Fitting a nanobody to a charged helix and strand on SRP19

The chemical problem at this site was a leucine-containing patch set among acidic and basic side chains, next to a β-strand. A binder had to cover the nonpolar surface while compensating any polar groups it took away from water. The target was the signal recognition particle 19 kDa protein (SRP19) from Ignisphaera, possibly just one domain of it, and the binder was a 116-residue nanobody. All structures and all gains or losses in binding were computed, and none was checked by experiment.

Target sequence: MSKEVREREYVVWPQYFDCDLSRKYGRKVSRELCVSKPSIKEIELACLELGFECRVNDSKLYPRSWFVTRGCVYIRCNTSKSSLLKLLAKKLQEIRQKRGAK

Starting nanobody: EVQLVESGGGLVQAGGSLRLFCAASGFTISNYDMAWLRQAPGKRREWVALIEIDGSTYYADSVKDRFTISRDNAKNTVSLQMNSLKPEDTAIYFCARLGNGVRSLWGQGTQVTVSS

Here is the predicted structure of the unmutated complex.
Amino acid sequence: MSKEVREREYVVWPQYFDCDLSRKYGRKVSRELCVSKPSIKEIELACLELGFECRVNDSKLYPRSWFVTRGCVYIRCNTSKSSLLKLLAKKLQEIRQKRGAK
Amino acid sequence: EVQLVESGGGLVQAGGSLRLFCAASGFTISNYDMAWLRQAPGKRREWVALIEIDGSTYYADSVKDRFTISRDNAKNTVSLQMNSLKPEDTAIYFCARLGNGVRSLWGQGTQVTVSS
């Protein structure tokens, strides 16, 4: 049978990248890779820059820290979720620098 | 059926200007945040401009004060006015629709080449 590139759709929450949260409350990247109060829009821009298809649900709530931010992004990619999160985290930092203190 | 088509690219001398256009079909642009991204040869794709549903605009620092994103809802188009062009602006420019319960979408791009 044919070899297929396996794409998966992962649910990605802004809390995963949030410097202001502990891992208990949802952060999944190291503090070296985090940003403060990441937004759904920033994650979408990161997906576009990385070339991944994504879609937003701005009404879903993250169970352990729903009070911090709303929504999630569904990202289709062929990498592992941990690799995806590292790519997104680095891209979020780059996007923050582009929009920066100015 | 849903499509974004970029146009207006070309060759221009440094210091010059170009206006890019993005025509949307199969959806109404006023319902979405829209963006321009670019990719230079051998480089990663990068975001350059964003216009939100409410009309707010944001720019990457490298293009701030030189580029202007705008939207014409009657024509269902987004445009990017590029002034004071530099050789480092040479890239394929892509128009993109950010998701709003739907998948993100981008076009095939239009080439901009800035000669020194």

Numbering runs sequentially along each chain, without an antibody scheme, and all substitutions are in the binder. The starting design, which was the first lead, laid framework residues Leu37, Trp47 and Trp106 against a target surface including Leu45, Leu48 and Glu49, while CDR3 ran along target residues Cys54 to Val56.

The first variant combined G99N, R103E and S104M in CDR3, and predicted binding was much weaker. In the current lead, the backbone of Gly99 hydrogen-bonded to target Glu44, Ser104 bonded to the backbone of target Cys54, and Arg103 lay among charges of both signs, including a salt bridge to target Glu9. The variant could not be placed reliably, so its new contacts were unknown.

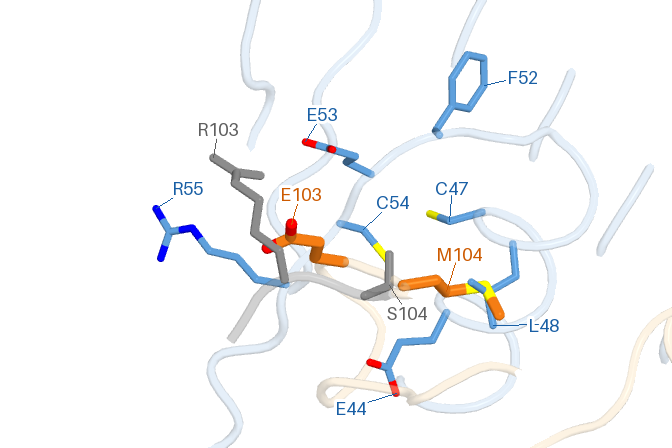
S104M and R103E laid onto the earlier pose near target Glu53, Cys54 and Arg55, with old side chains gray, new ones orange and target residues blue. These views use one predicted model apiece and draw its polar contacts as dashes; the text follows the consensus of the predictions, so the two can differ.

With L50W, R103S and S104M, computed binding went down sharply. Leu50 in CDR2 had rested against target Lys41, and Trp added considerable bulk there, while Ser103 gave up a charge and Met104 a hydroxyl. No dependable model emerged to show which mattered.

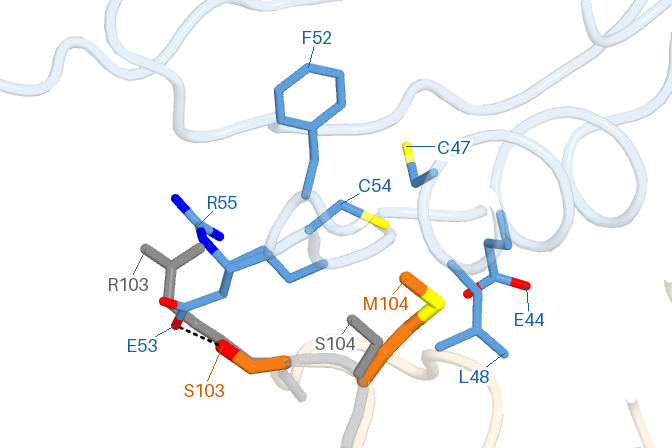
S104M and R103S near target Glu53, Cys54 and Arg55.

D33T, Y58L and S104V together were computed to be strongly unfavorable. Asp33 in CDR1 had formed a salt bridge with target Lys41, which neutral Thr could not reproduce, and Tyr58 in CDR2 had only grazed target Arg99. Val104 had no hydroxyl to offer the strand. The binding geometry was left uncertain.

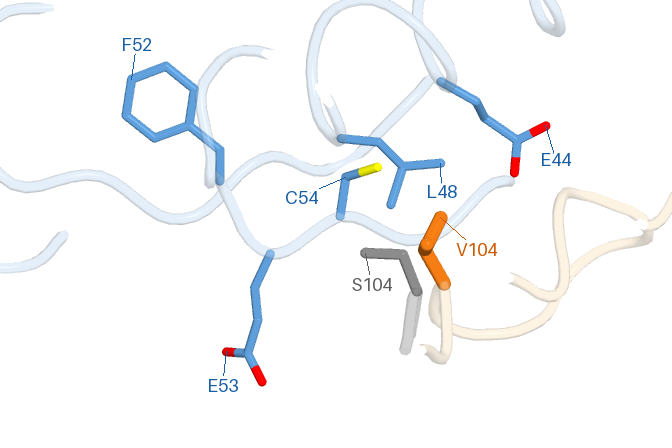
S104V near target Leu48, Phe52 and Cys54.

For D33R with G101S, predicted affinity fell steeply. The first substitution reversed the charge that had paired with target Lys41, and the second added a side chain where the binder's backbone bonded to that of target Val56. Repulsion from the lysine was plausible, but there was no trustworthy structure to confirm it.

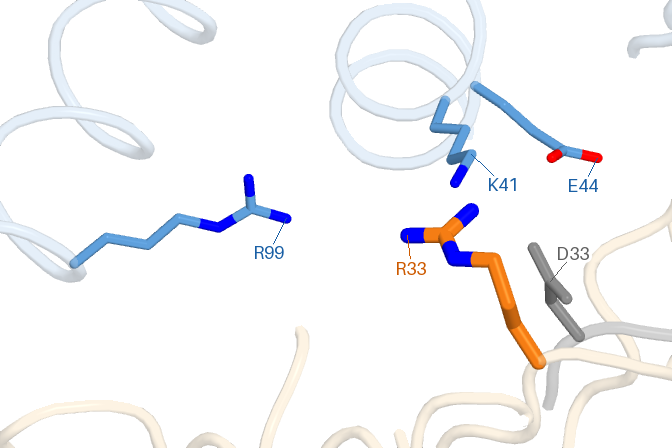
D33R near target Lys41 and Glu44.

The next variant carried E52L, V102Y and S104H, and its predicted binding was far weaker. Leu removed the CDR2 salt bridge from Glu52 to target Lys41. Two rings also entered CDR3, at the lightly engaged Val102 and the hydrogen-bonded Ser104, though their positions could not be established.

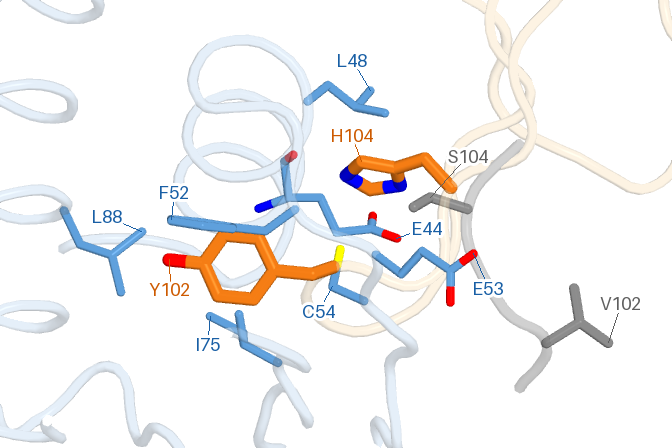
S104H and V102Y laid onto the earlier pose near target Phe52, Glu53 and Cys54.

N100M plus S104P sent computed binding well down, without a settled orientation. Asn100 had merely brushed target Val56, whereas Ser104 paired with the backbone of target Cys54. Proline has neither an amide hydrogen nor a hydroxyl, so it probably suited that pairing poorly.

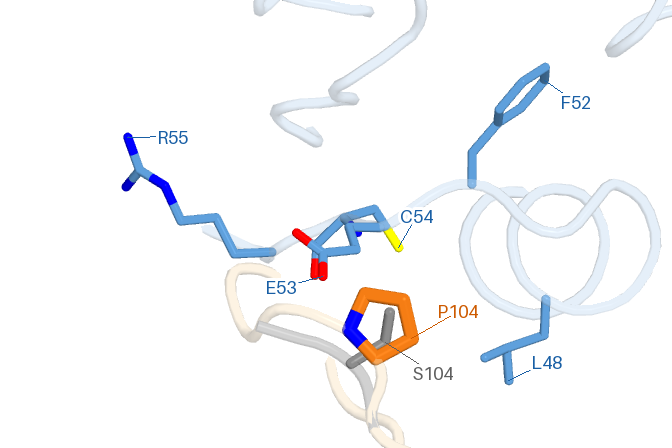
S104P laid onto the earlier pose near target Glu53, Cys54 and Arg55.

Y58F, G101K and S104P also produced a large fall in predicted affinity. Phe removed only a hydroxyl from a marginal contact with target Arg99, but the other two substitutions altered both residues that bonded to the target strand, at Val56 and Cys54. The model was too uncertain to apportion the loss.

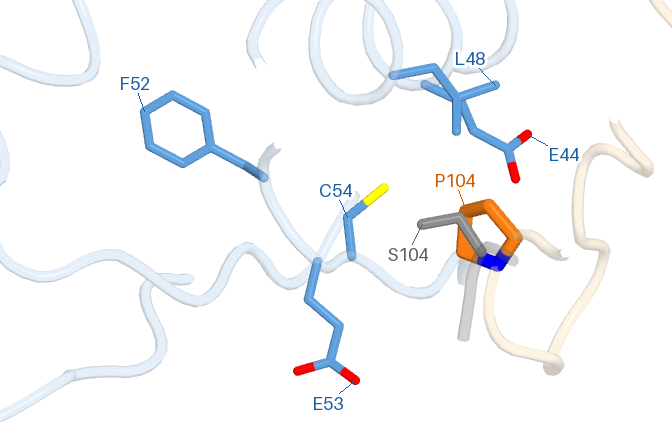
S104P near target Leu48, Phe52 and Cys54.

Combining D33Y, N100V and S104L was computed to be highly unfavorable. It removed an acid beside target Lys41 and made two polar residues along the target strand hydrophobic. No credible arrangement was found, so any new packing remained speculative.

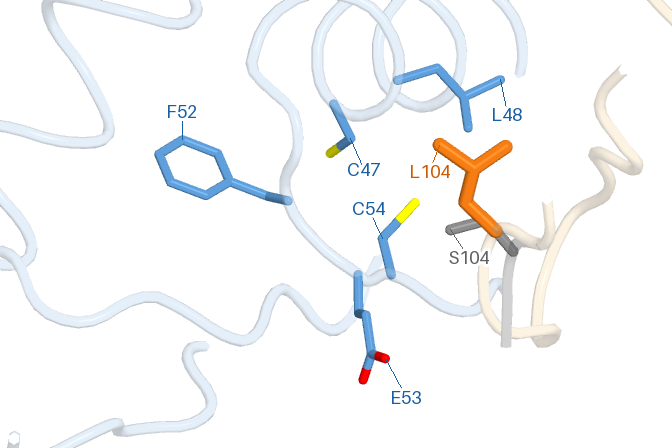
S104L laid onto the earlier pose near target Leu48, Phe52 and Cys54.

With I53T, Y58E and V102E, predicted binding was much stronger. Where Tyr58 had just reached target Arg99, Glu58 lay against it and formed a salt bridge. Binder position 53 made no steady contact before or after, Glu102 only skimmed target Cys54 and Arg55, and binder Arg103 stopped leaning on that arginine. The new ion pair was the likeliest explanation, although no variant isolated it. This became the current lead, with all three substitutions carried forward.

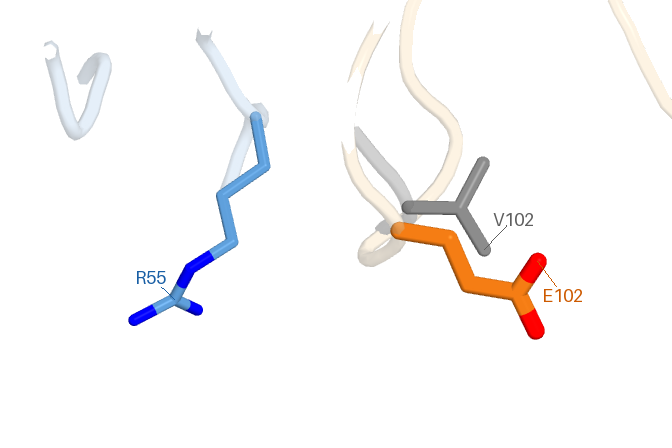
V102E beside target Arg55.

Applying E58Q, E102Q and S104T made computed binding drop a long way. Gln58 kept a hydrogen bond to target Arg99 but lost the salt bridge, and Gln102 stayed peripheral. Thr104 preserved the bonds to target Cys54 and reached target Leu48, while binder Leu98 gained contact with target Leu45. However, binder Gly101 lost its backbone bond to target Val56. The extra packing apparently did not repay the polar losses.

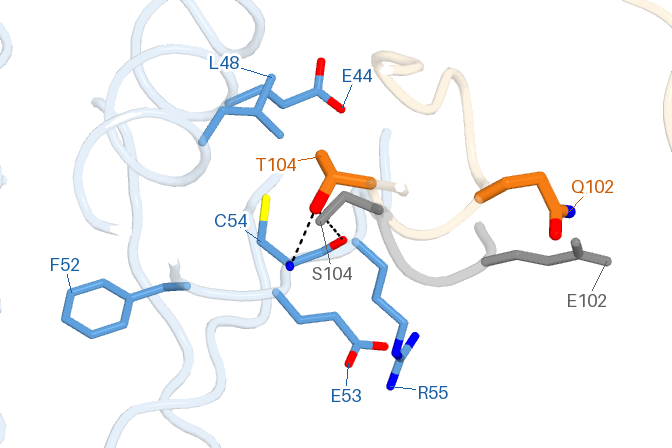
S104T and E102Q near target Leu48, Cys54 and Arg55.

Predicted affinity fell heavily with D33Y, E58D and G99R. Asp58 retained the charge facing target Arg99 on a shorter side chain, Tyr33 removed an acid beside target Lys41, and a long side chain replaced the glycine that bonded to target Glu44. Without a reliable complex, the effect of shortening the acid could not be judged.

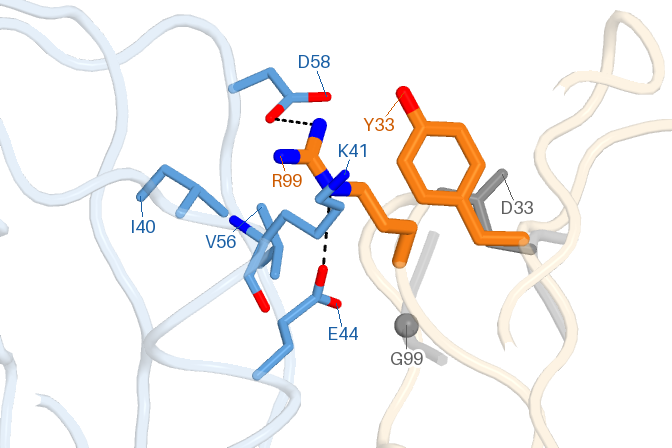
G99R and D33Y near target Lys41, Glu44 and Val56.

L98T with G101R was computed to be favorable. Leu98 had lain against target Lys41, Glu44 and Leu48. Thr kept the Leu48 contact and hydrogen-bonded to Glu44, plausibly a better match for a spot between a leucine and a carboxylate. Arg101 made only glancing contact with target Arg55 and Val56, and the backbone bond to Val56 passed from binder position 101 to Asn100. The two effects could not be separated, and both substitutions were kept in what was now the current lead.

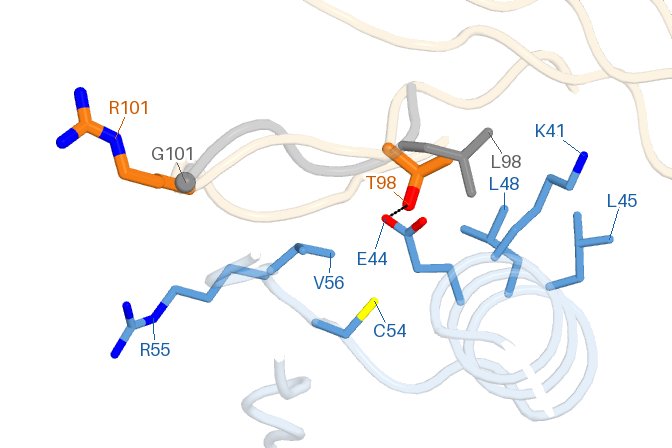
L98T and G101R near target Glu44, Leu48, Arg55 and Val56.

G99A and S104T each added one methyl group, and predicted binding became much weaker. Ala99 still bonded to target Glu44, and Thr104 held target Cys54 while touching Leu48. Nearby, though, binder Thr98 lost its bond to target Glu44, binder Asn100 lost its bond to target Val56, and binder Arg103 came close to the like charges of target Arg55 and Arg76. This suggested that small additions could shift the whole loop.

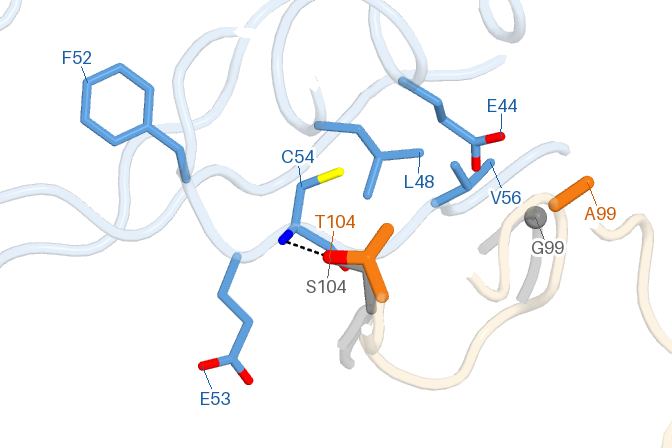
S104T and G99A near target Glu44, Leu48, Cys54 and Val56.

Computed binding went down markedly for E52Q with G99N. Gln neutralized the binder's partner for target Lys41, while Asn enlarged the glycine next to target Glu44. Either could have contributed, and the prediction gave no usable contacts.

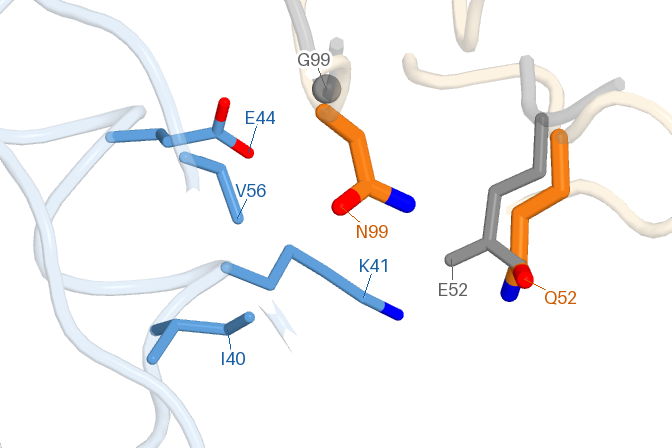
G99N and E52Q near target Lys41, Glu44 and Val56.

A35Y, N100S and R101N brought a large decline in predicted affinity. Ala35 in CDR1 had scarcely reached target Leu48, whereas Tyr pressed against both Leu45 and Leu48. Ser100 lost the backbone bond to target Val56, but Asn101 took it over. Elsewhere, binder Trp106 gained contact with target Glu53 and binder Leu50 left target Lys41. These contacts did not readily explain so large a loss.

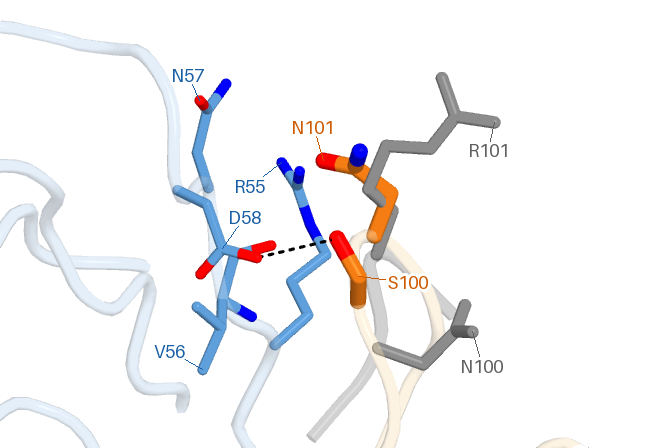
R101N and N100S near target Arg55, Val56 and Asp58.

The set E52D, E58Y and E102Y was computed to be very unfavorable. It shortened the acid paired with target Lys41, restored a tyrosine that had made no salt bridge with target Arg99, and put a ring near target Arg55. Poorer charge pairing was a reasonable guess, but the placement was unresolved.

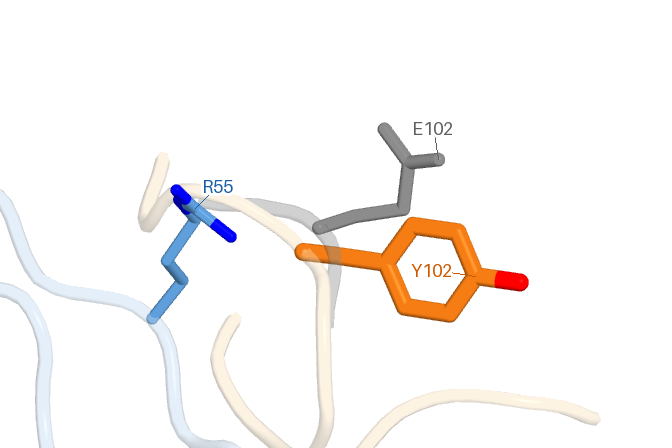
E102Y beside target Arg55.

With N100I and R101I, predicted binding was far weaker. Asn100 had supplied the backbone bond to target Val56, while Arg101 had little contact. Two adjacent branched, hydrophobic residues may have changed the loop's shape, though no firm structure supported that idea.

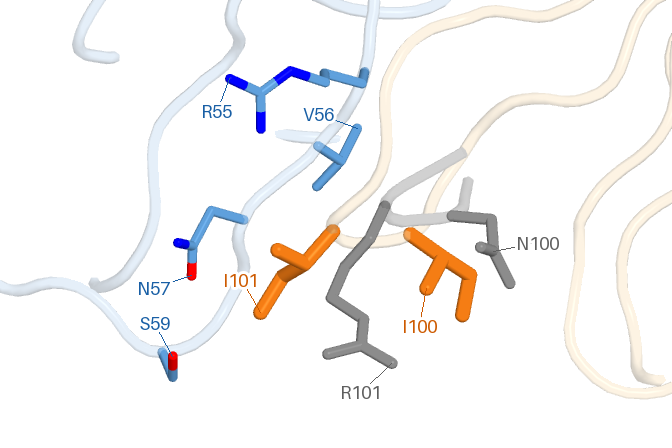
R101I and N100I near target Arg55, Val56 and Asn57.

L50K, N100P and R103S lowered computed binding greatly. Lys50 put a positive charge where Leu had touched target Lys41, Pro100 constrained the backbone that bonded to target Val56, and Ser103 gave up the salt bridge that arginine made with target Glu53 in the current lead. The variant could not be positioned with confidence.

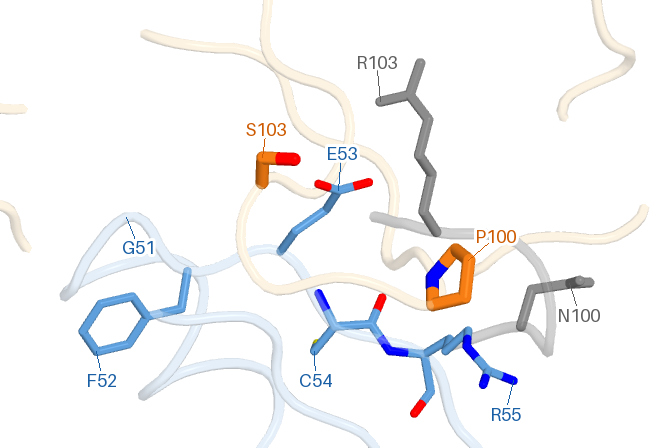
N100P and R103S laid onto the earlier pose near target Glu53, Cys54 and Arg55.

For E58L, N100L and S104N, predicted affinity fell substantially. Leu58 still touched target Arg99 but could not form the salt bridge, and Leu100 met the target's Asp58. Binder Gly99 and Arg101 took over backbone bonding to target Val56. Asn104 kept the bonds to target Cys54 and added one to the backbone of target Phe52, plus contact with Leu48 and Glu53. Binder Thr98, however, lost both target Glu44 and Leu48. Those losses and the missing ion pair seemed to outweigh the added strand contacts.

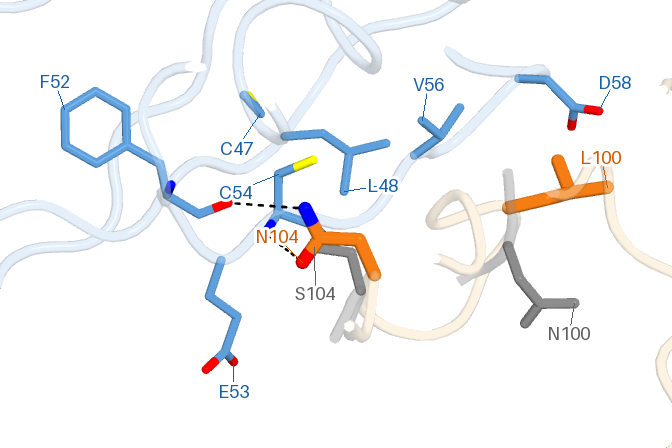
S104N and N100L near target Phe52, Cys54, Val56 and Asp58.

The best design overall therefore carried I53T, Y58E, L98T, G101R and V102E. Its predicted binding was much stronger than the starting design's, and its interface was modelled with moderate confidence.

Final nanobody: EVQLVESGGGLVQAGGSLRLFCAASGFTISNYDMAWLRQAPGKRREWVALIETDGSTEYADSVKDRFTISRDNAKNTVSLQMNSLKPEDTAIYFCARTGNRERSLWGQGTQVTVSS

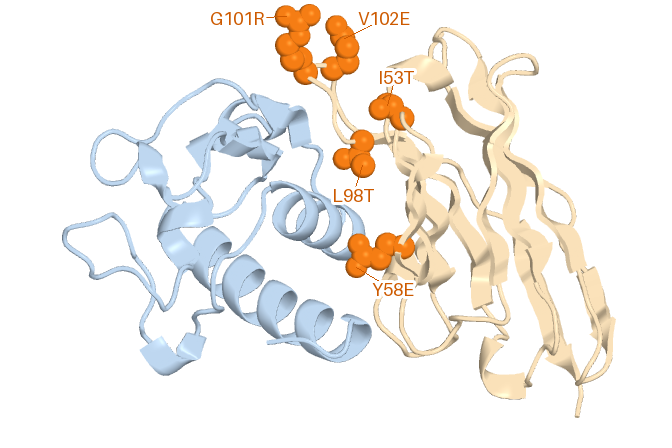
The final complex, with the target pale blue, the binder pale orange and side chains that differ from the start as orange spheres.

The predictions favored a nonpolar core bordered by matched charges. Binder Leu37, Trp47, Ala96 and Trp106 covered the patch around target Leu45 and Leu48, although the run never varied them. Around that core, binder Glu46, Glu52 and Glu58 paired with target Lys98, Lys41 and Arg99, respectively, and binder Arg103 paired with target Glu53. Binder Leu50 lay against Lys41. The role of binder Asp33 was less clear, since it ended up near the like charge of target Glu44 without its original salt bridge.

In CDR3, the predictions favored a small hydroxyl side chain at 98 and glycine at 99 facing target Glu44, a backbone free to pair with target Val56, and serine at 104 against target Cys54. They argued against neutralizing the CDR2 acids, putting proline along the strand, or enlarging positions 99 and 104 to gain packing. Every variant changed several residues, so these preferences rested on recurring patterns and remained inferences for any single position.